Q: The target is a DUF6879 domain-containing protein, and the binder is a 63-residue minibinder.

Target sequence: MKNPVLEGLSTARTSVVHLEMRDSYLPGDPEFVAWQRGKRLDPNAERSTWWRPFLDVVQEVTSRGVVMQRARIVSEPVTEYIRYEHHVSFPNIAAGELIRWLPRRLAADIPLPGTDFWMFDEESVLFTYFSGTGEVVDREWCRDHDVVAMAAVAFREVWRRATPHEDYKLT

Starting design: SDIDDPAYLHILRLMLESAVGKEKEPEVLSIEPIDNAQGSFFHIAYKIKSDPAVRYVDFKLPI

Predicted starting complex, target first:
């Protein structure tokens, strides 16, 4: 049984985008819990101390010329979960992801899909459905041209307004 | 089958090699997806070239 994100990454030819719009995801994530207890990654330490197997996938995807973009819409003041996500973003950037942040107040007039999604080559959308507590409960592929076009327009506008990770200051 | 898809298997091999060492030439035997309150994971059974014993590793997956 294939993981749909890894499946999309395995065949992507030109672009991968990921729009994330929640202020909290998996509160039981052991890495988040460790961060709450004071664990910190050190970007200046040896890469092996913070490199993860998924990052080899990201690096392979970007090395074959696929542009990978991640945008996070967040409510300010940010939650502790978003502080954590900001702290742990540098490995993904090192692997080749482009990451930007957009305060939700600056996205109020953007028509957005109702949930987070991945989009591959502007040809297919993978919607991720979460419980109210941030657990993944389902994923759904959509190749309908109108849905893909809507997601592409929405992501492009978010990306245009969003701040690159290196310039985004947590509030 | 996900094992019969060369592009997908290549991605899984990259992750497995990162975790166990490329020099061990690991081979994926089976994959079990796990979604729970701690995240999304693969439970992978594999073997290495030098030893027929079945081994296991879990990978955290992107959401």
């Amino acid at each position: 049984m294939k993981n749909p994100v890894l499946e999309g990454l395995s065949t992507a030819r030109t672009s991968v985008v990921h729009l994330e719009m929640r202020d909290s995801y998996l509160p039981g994530d052991p890495e988040f819990v460790a961060w709450q207890r004071g664990k910190r990654l050190d970007p200046n330490a040896e890469r092996s101390t913070w490199w993860r197997p998924f990052l080899d996938v990201v690096q392979e995807v970007t090395s074959r010329g696929v542009v990978m973009q991640r945008a996070r819409i967040v409510s300010e003041p940010v939650t502790e979960y978003i502080r954590y996500e900001h702290h742990v973003s540098f490995p993904n950037i090192a692997a080749g992801e482009l990451i930007r942040w957009l305060p939700r107040r600056l996205a109020a007039d953007i028509p957005l899909p109702g949930t987070d999604f991945w989009m591959f080559d502007e040809e297919s959308v993978l919607f991720t459905y979460f419980s109210g507590t941030g657990e993944v409960v389902d994923r759904e592929w959509c190749r309908d041209h109108d849905v893909v076009a809507m997601a592409a327009v929405a992501f492009r506008e978010v990306w245009r307004r969003a701040t690159p990770h290196e310039d985004y200051k947590l509030t | 089958s996900d094992i019969d898809d060369p592009a997908y298997l290549h991605i899984l091999r990259l992750m497995l090699e990162s975790a166990v060492g490329k020099e061990k030439e690991p081979e994926v035997l089976s994959i079990e997806p796990i979604d729970n309150a701690q995240g999304s994971f693969f439970h992978i059974a594999y073997k290495i070239k030098s030893d027929p014993a079945v081994r296991y590793v879990d990978f955290k997956l992107p959401i």

How does this design sit on the target?

A: Its first helix lays Tyr8, Ile11 and Met15 against a helical surface that includes target Leu6, Ser10 and Val57. At its far end, Pro62 meets target Phe54 and Trp118, while Ile63 rests on target Leu26, Phe130 and Val136. Binder Asp5, Asp35 and Lys60 form salt bridges with target Lys2, Arg139 and Asp29, respectively. All structures and binding effects here are computed predictions, not experimental measurements.

Q: What happens with alanine 7 to leucine plus leucine 61 to tyrosine?

A: This candidate is predicted to diminish binding greatly. Binder Ala7 sits against target Ser10, which Leu7 only grazes. In the binder's closing loop, Tyr61 keeps target Asn3 but loses Leu6. Either larger side chain may fit poorly, and the starting sequence remains the working design.

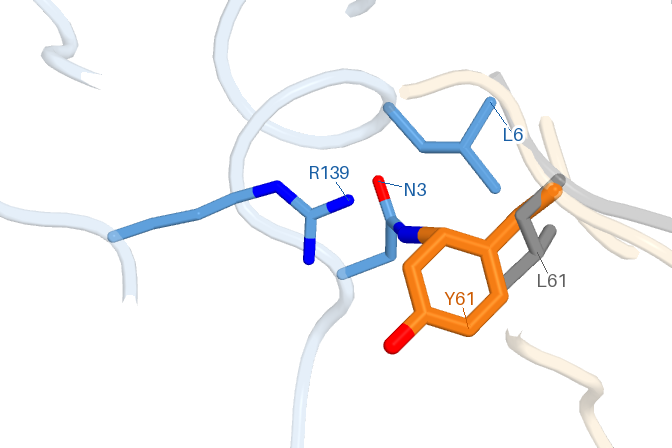
Leucine 61 to tyrosine, with the old side chain gray, the new one orange, and target Asn3, Leu6 and Arg139 blue. Here and below, any dashes link polar atoms that lie close in one sampled model; only those that persist from model to model count as bonds in the text.

Q: And isoleucine 11 to leucine with lysine 60 to arginine?

A: The pair is predicted to boost binding, and both mutations enter the working design. Leu11 keeps target Leu6, Ser10 and Val57 and adds Leu9, while Arg60, on the third strand, preserves the salt bridge to target Asp29. Leucine suits helices and may fill this hydrophobic patch better, though neither mutation is tested alone.

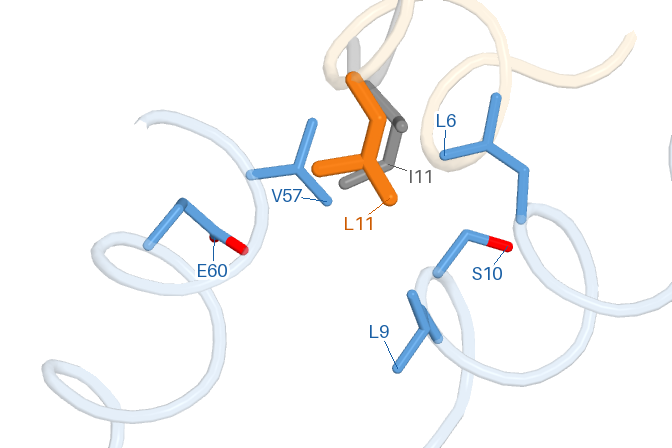
Isoleucine 11 to leucine, with target Leu6, Leu9, Ser10 and Val57.

Q: What about tyrosine 8 to serine and glycine 39 to threonine?

A: Predicted binding diminishes sharply, so both are dropped. Tyr8 lies against target Lys2, Leu6 and Glu7 and hydrogen-bonds to the Asn3 backbone, whereas Ser8 only skims the area. Thr39, on the second strand, gains a backbone hydrogen bond to target Asn3, and the binder shifts position. Losing the ring is a plausible cause, but Thr39 may contribute.

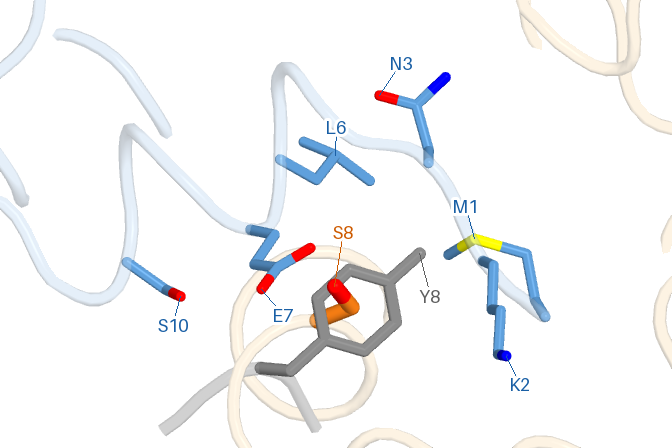
Tyrosine 8 to serine, with target Lys2, Asn3, Leu6 and Glu7.

Q: How does aspartate 2 to glutamine fare?

A: It leaves predicted binding about the same and is not kept. Asp2, in the binder's opening loop, touches target Met1 and Lys2 and hydrogen-bonds to their backbone. Gln2 makes no lasting contact, which suggests those interactions add little.

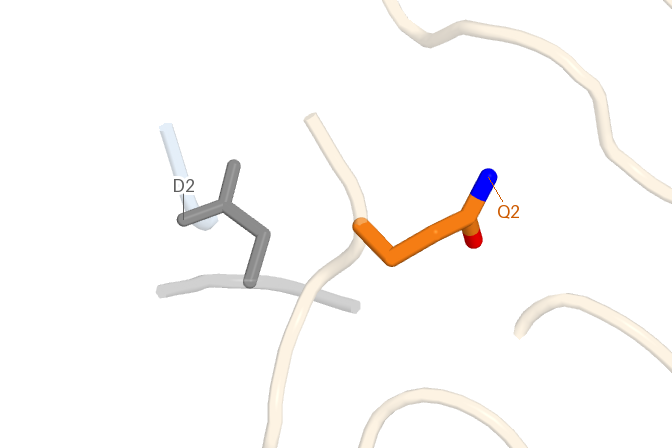
Aspartate 2 to glutamine, with the old binder overlaid on the new pose and no target residue near enough to draw.

Q: What does isoleucine 63 to valine do?

A: Binding is expected to hold steady, and Ile63 stays. The shorter valine loses target Tyr25 but retains Leu26, Phe130, Val136 and the backbone hydrogen bond to Thr128. The extra carbon seems dispensable.

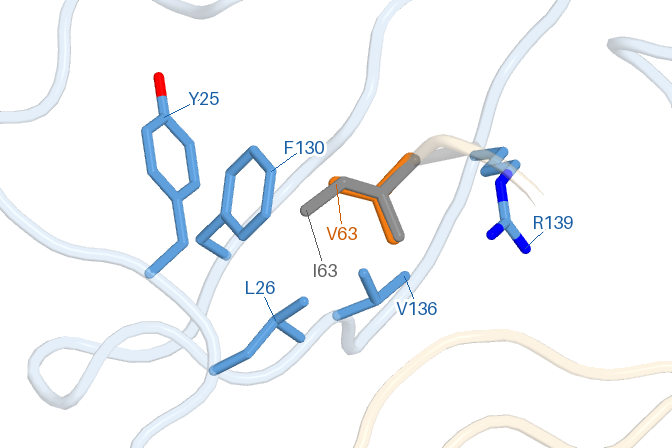
Isoleucine 63 to valine, with target Tyr25, Leu26, Phe130 and Val136.

Q: And leucine 12 to valine, in the first helix?

A: This mutation is predicted to boost binding and joins the working design. Leu12 presses against target Leu6; Val12 hardly reaches it, while binder Phe42 regains contact with that residue. A smaller side chain may let its neighbours settle, but the contacts offer no clear explanation.

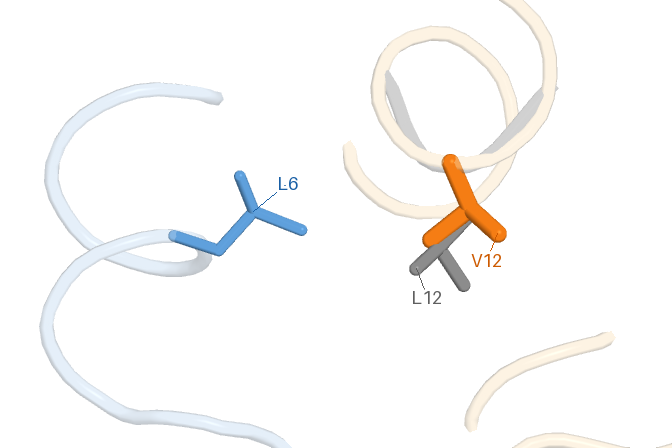
Leucine 12 to valine, beside target Leu6.

Q: What comes of leucine 61 to lysine?

A: Modelled binding is greatly diminished, so Leu61 stays. The leucine rests against target Asn3, whereas lysine brings a positive charge near target Arg139. Binder Asp35 also loses its salt bridge to that arginine. Charge repulsion probably adds to the cost of replacing a well-fitting leucine.

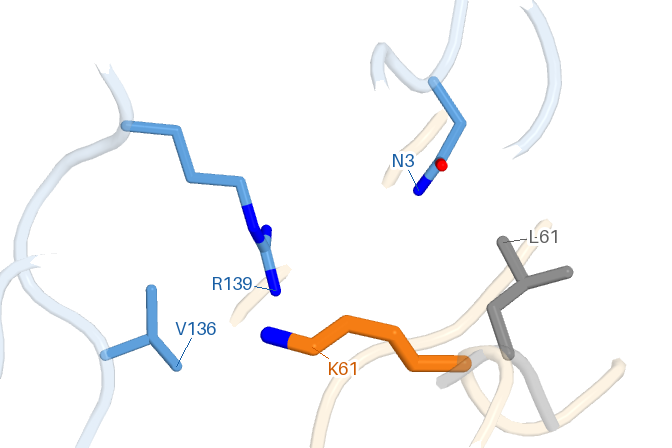
Leucine 61 to lysine, with target Asn3, Val136 and Arg139.

Q: What about aspartate 2 to glutamine now that Val12 is present?

A: Again no appreciable change is predicted, and Asp2 remains. Gln2 gives up the contacts with target Met1 and Lys2, although binder Ile3 now leans on that lysine.

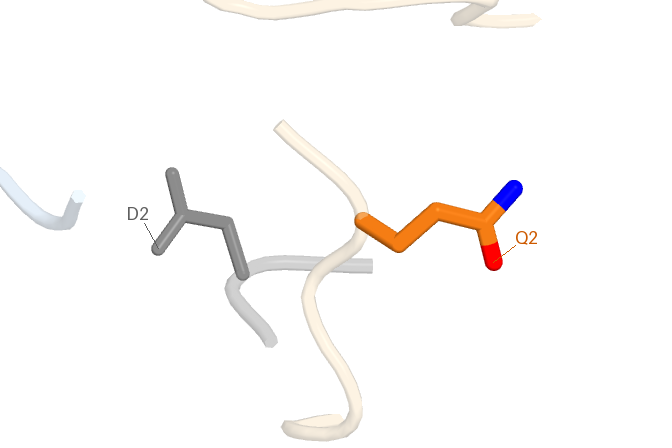
Aspartate 2 to glutamine, with the earlier binder superimposed on the new pose and no target residue within drawing range.

Q: How about tyrosine 8 to glutamine?

A: It is predicted to diminish binding severely and is set aside. Gln8 still touches target Lys2 and Leu6 and hydrogen-bonds to the Asn3 backbone, but loses Glu7. Binder Ala7 also comes away from target Ser10. The hydrogen bond is apparently not enough, pointing to the broad aromatic ring as the valuable feature.

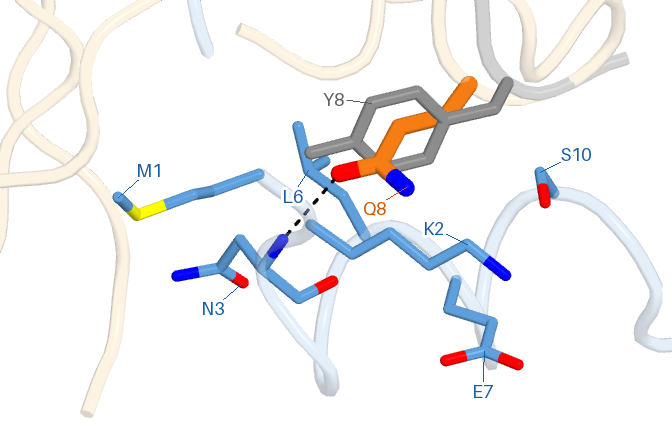
Tyrosine 8 to glutamine, with target Lys2, Asn3, Leu6 and Glu7.

Q: And phenylalanine 42 to leucine, on the second strand?

A: A boost in binding is predicted, making this candidate the working design. Phe42 lies against target Asn3 and Leu6, which Leu42 only brushes. Meanwhile, binder Pro33 gains target Lys2 and Asn3, and binder Leu61 reaches target Phe54. Removing bulk may let the surrounding surfaces fit more closely.

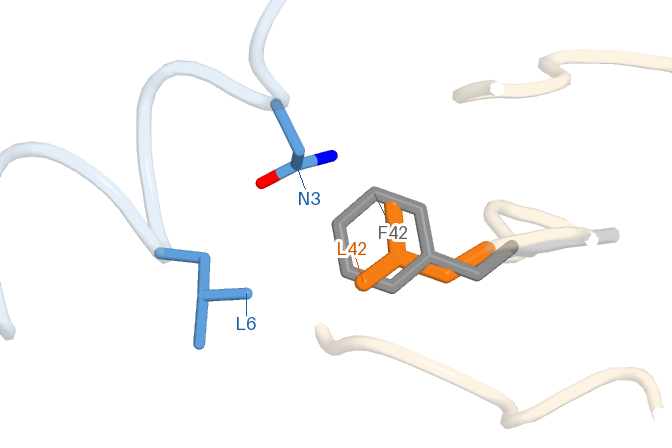
Phenylalanine 42 to leucine, with target Asn3 and Leu6.

Q: What follows from leucine 42 to arginine?

A: Arginine is predicted to diminish binding, so Leu42 is retained. Arg42 makes more direct contact, touching target Asn3 and hydrogen-bonding to the backbone of Met1 and Lys2. However, binder Met15 loses target Leu6, and binder Pro33 loses target Met1 and Lys2. The long, charged side chain may cost its neighbours more than it contributes.

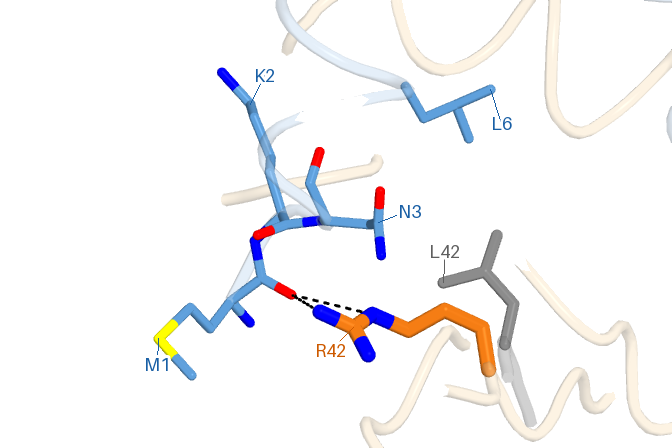
Leucine 42 to arginine, with target Met1, Lys2, Asn3 and Leu6.

Q: What of asparagine 36 to glutamate with glutamine 38 to methionine?

A: Predicted binding is essentially unchanged, and neither is adopted. Asn36, on the first strand, only grazes target Leu26, and Glu36 finds no stable partner. In the adjoining loop, Met38 keeps target Pro30 and adds Gly28, with no evident net benefit.

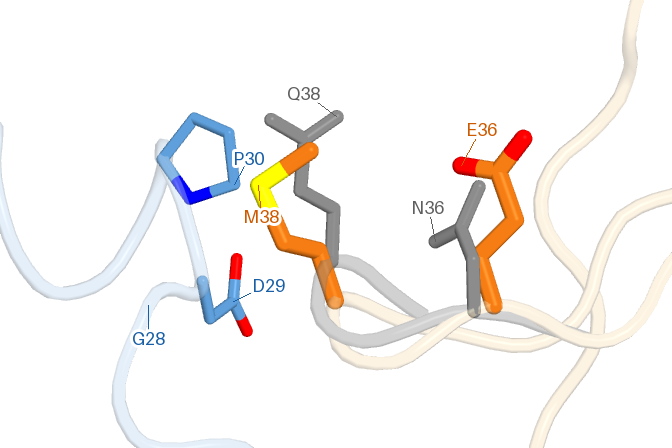
Glutamine 38 to methionine and asparagine 36 to glutamate, with target Gly28, Asp29 and Pro30.

Q: And arginine 60 to lysine with isoleucine 63 to proline?

A: The prediction is about level, so the working design stands. Lys60 keeps the salt bridge to target Asp29 and turns a contact with Glu31 into another. Pro63 loses target Tyr25, Leu26 and Val136 but holds Phe130 and the backbone hydrogen bond to Thr128. Those may suffice, or the mutations may offset each other.

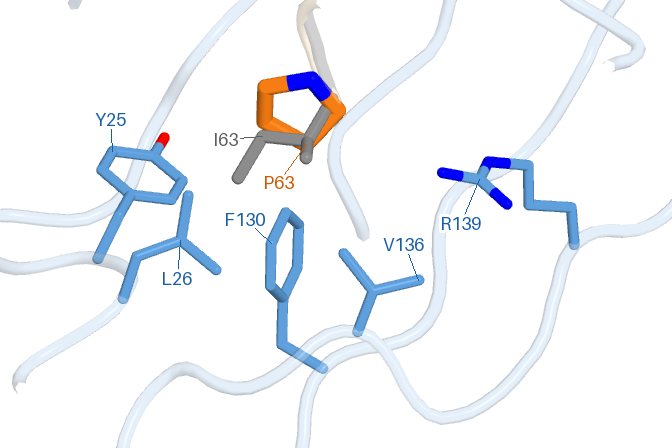
Isoleucine 63 to proline, with target Tyr25, Leu26, Phe130 and Val136.

Q: How does tyrosine 8 to arginine fare?

A: This candidate is predicted to diminish binding greatly, and Tyr8 stays. Arg8 forms a salt bridge with target Glu7 but sits near the positive target Lys2, and tyrosine's packing and hydrogen bond are gone. A charge pair seems a poor substitute for the ring.

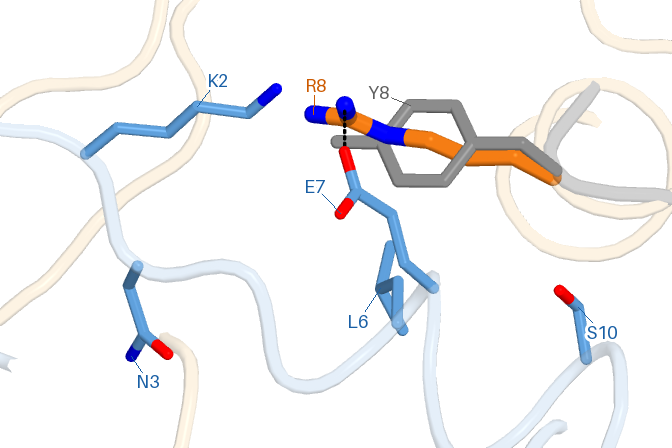
Tyrosine 8 to arginine, with target Lys2, Asn3, Leu6 and Glu7.

Q: What about isoleucine 31 to tyrosine plus serine 40 to tryptophan?

A: Together they diminish predicted binding and are discarded. Position 31, on the first strand, scarcely reaches the target with either residue. On the second strand, Ser40 hydrogen-bonds to target Asn3 and Arg139, while Trp40 instead lies against Val136 and Arg139. Trading those polar bonds for bulk may be the cost, though the pairing leaves that uncertain.

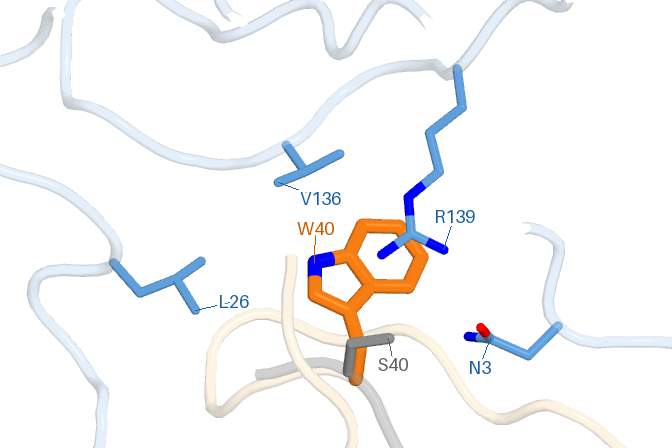
Serine 40 to tryptophan, with target Asn3, Leu26, Val136 and Arg139.

Q: And leucine 11 to proline with leucine 14 to phenylalanine?

A: Binding is predicted to diminish, so both leucines remain. Pro11 keeps target Leu6, Ser10 and Val57 but loses Leu9, while Phe14 meets target Glu60 as Leu14 does. Proline lacks the backbone hydrogen a helix uses and may distort this one, although Phe14 could share responsibility.

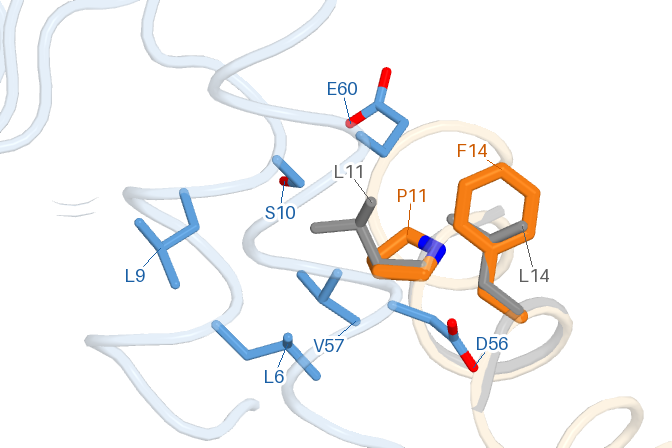
Leucine 11 to proline and leucine 14 to phenylalanine, with target Leu6, Leu9, Val57 and Glu60.

Q: What happens with alanine 7 to proline and arginine 60 to lysine?

A: Little change in binding is expected, and neither is carried forward. Pro7 touches target Ser10 just as alanine does, and Lys60 keeps the salt bridge to target Asp29 while losing Glu31. Proline is probably tolerated here because it lies near the start of the helix.

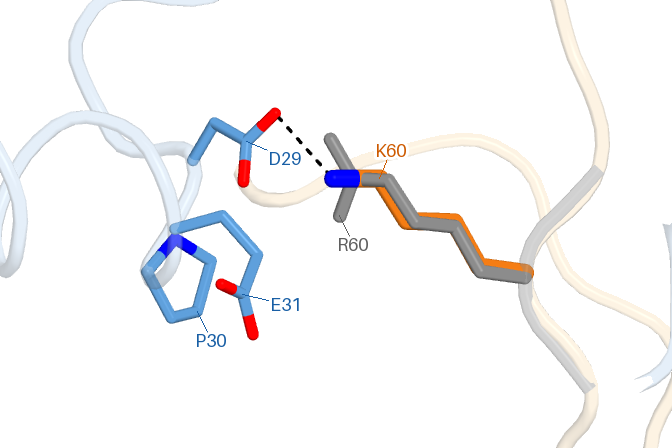
Arginine 60 to lysine, with target Asp29, Pro30 and Glu31.

Q: What does arginine 60 to glutamate do?

A: It is predicted to leave binding much as it is, and Arg60 stays. Glu60 loses the salt bridge to target Asp29 and the contact with Glu31, and puts a negative charge near Asp29. The contacts do not explain this tolerance; perhaps water screens the charges.

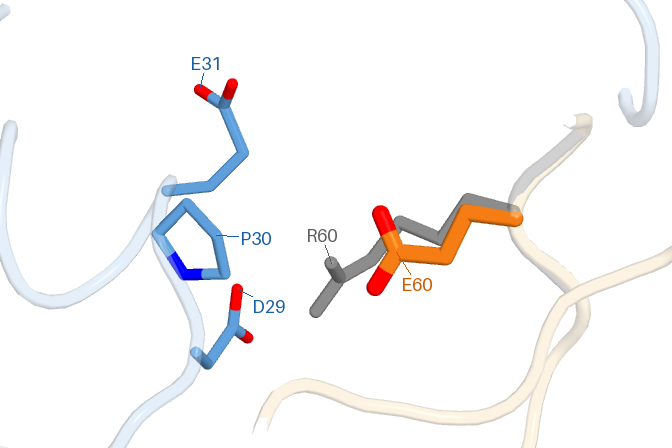
Arginine 60 to glutamate, with target Asp29, Pro30 and Glu31.

Q: Which candidate comes out best overall?

A: The one combining isoleucine 11 to leucine, leucine 12 to valine, phenylalanine 42 to leucine and lysine 60 to arginine. Together these are predicted to boost binding greatly over the start, with a confidently modelled interface.

Final design: SDIDDPAYLHLVRLMLESAVGKEKEPEVLSIEPIDNAQGSFLHIAYKIKSDPAVRYVDFRLPI

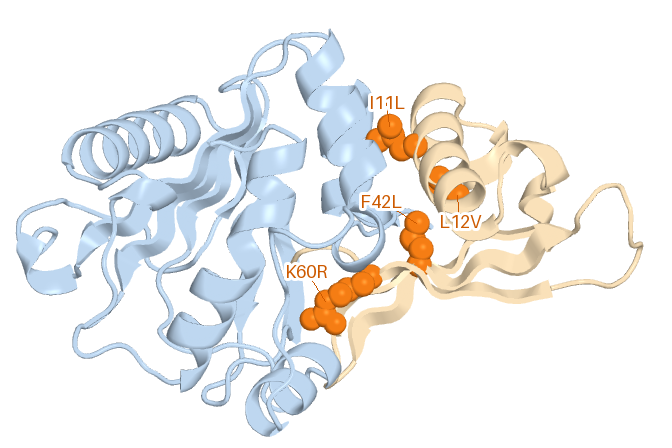
The final complex, with the target pale blue, the binder pale orange and side chains that differ from the start as orange spheres.

Q: What does this target want from a binder?

A: The predictions favor a helix with an aromatic Tyr8 against target Lys2, Leu6 and Glu7, and hydrophobic Leu11 and Met15 covering target Leu6, Leu9, Phe54 and Val57. In the binder's closing loop, they favor Leu61 beside target Asn3 and Phe54. Binder Pro62 meets target Trp118, though it is never varied, and neither is Met15. Position 63 accepts a smaller nonpolar residue, with every variant retaining target Phe130 and the backbone hydrogen bond to Thr128.

Around these contacts, modest size is favored: valine at binder position 12, leucine at 42 and probably a small hydrogen-bonding residue at 40. Binder positions 2, 36, 38 and 60 appear permissive. The predictions argue against replacing the ring at 8 with a polar or charged side chain, placing lysine at 61 near target Arg139, or putting arginine at 42. Less certainly, since the evidence comes from paired mutations, they disfavor proline at 11 and bulky residues at 7, 40 or 61.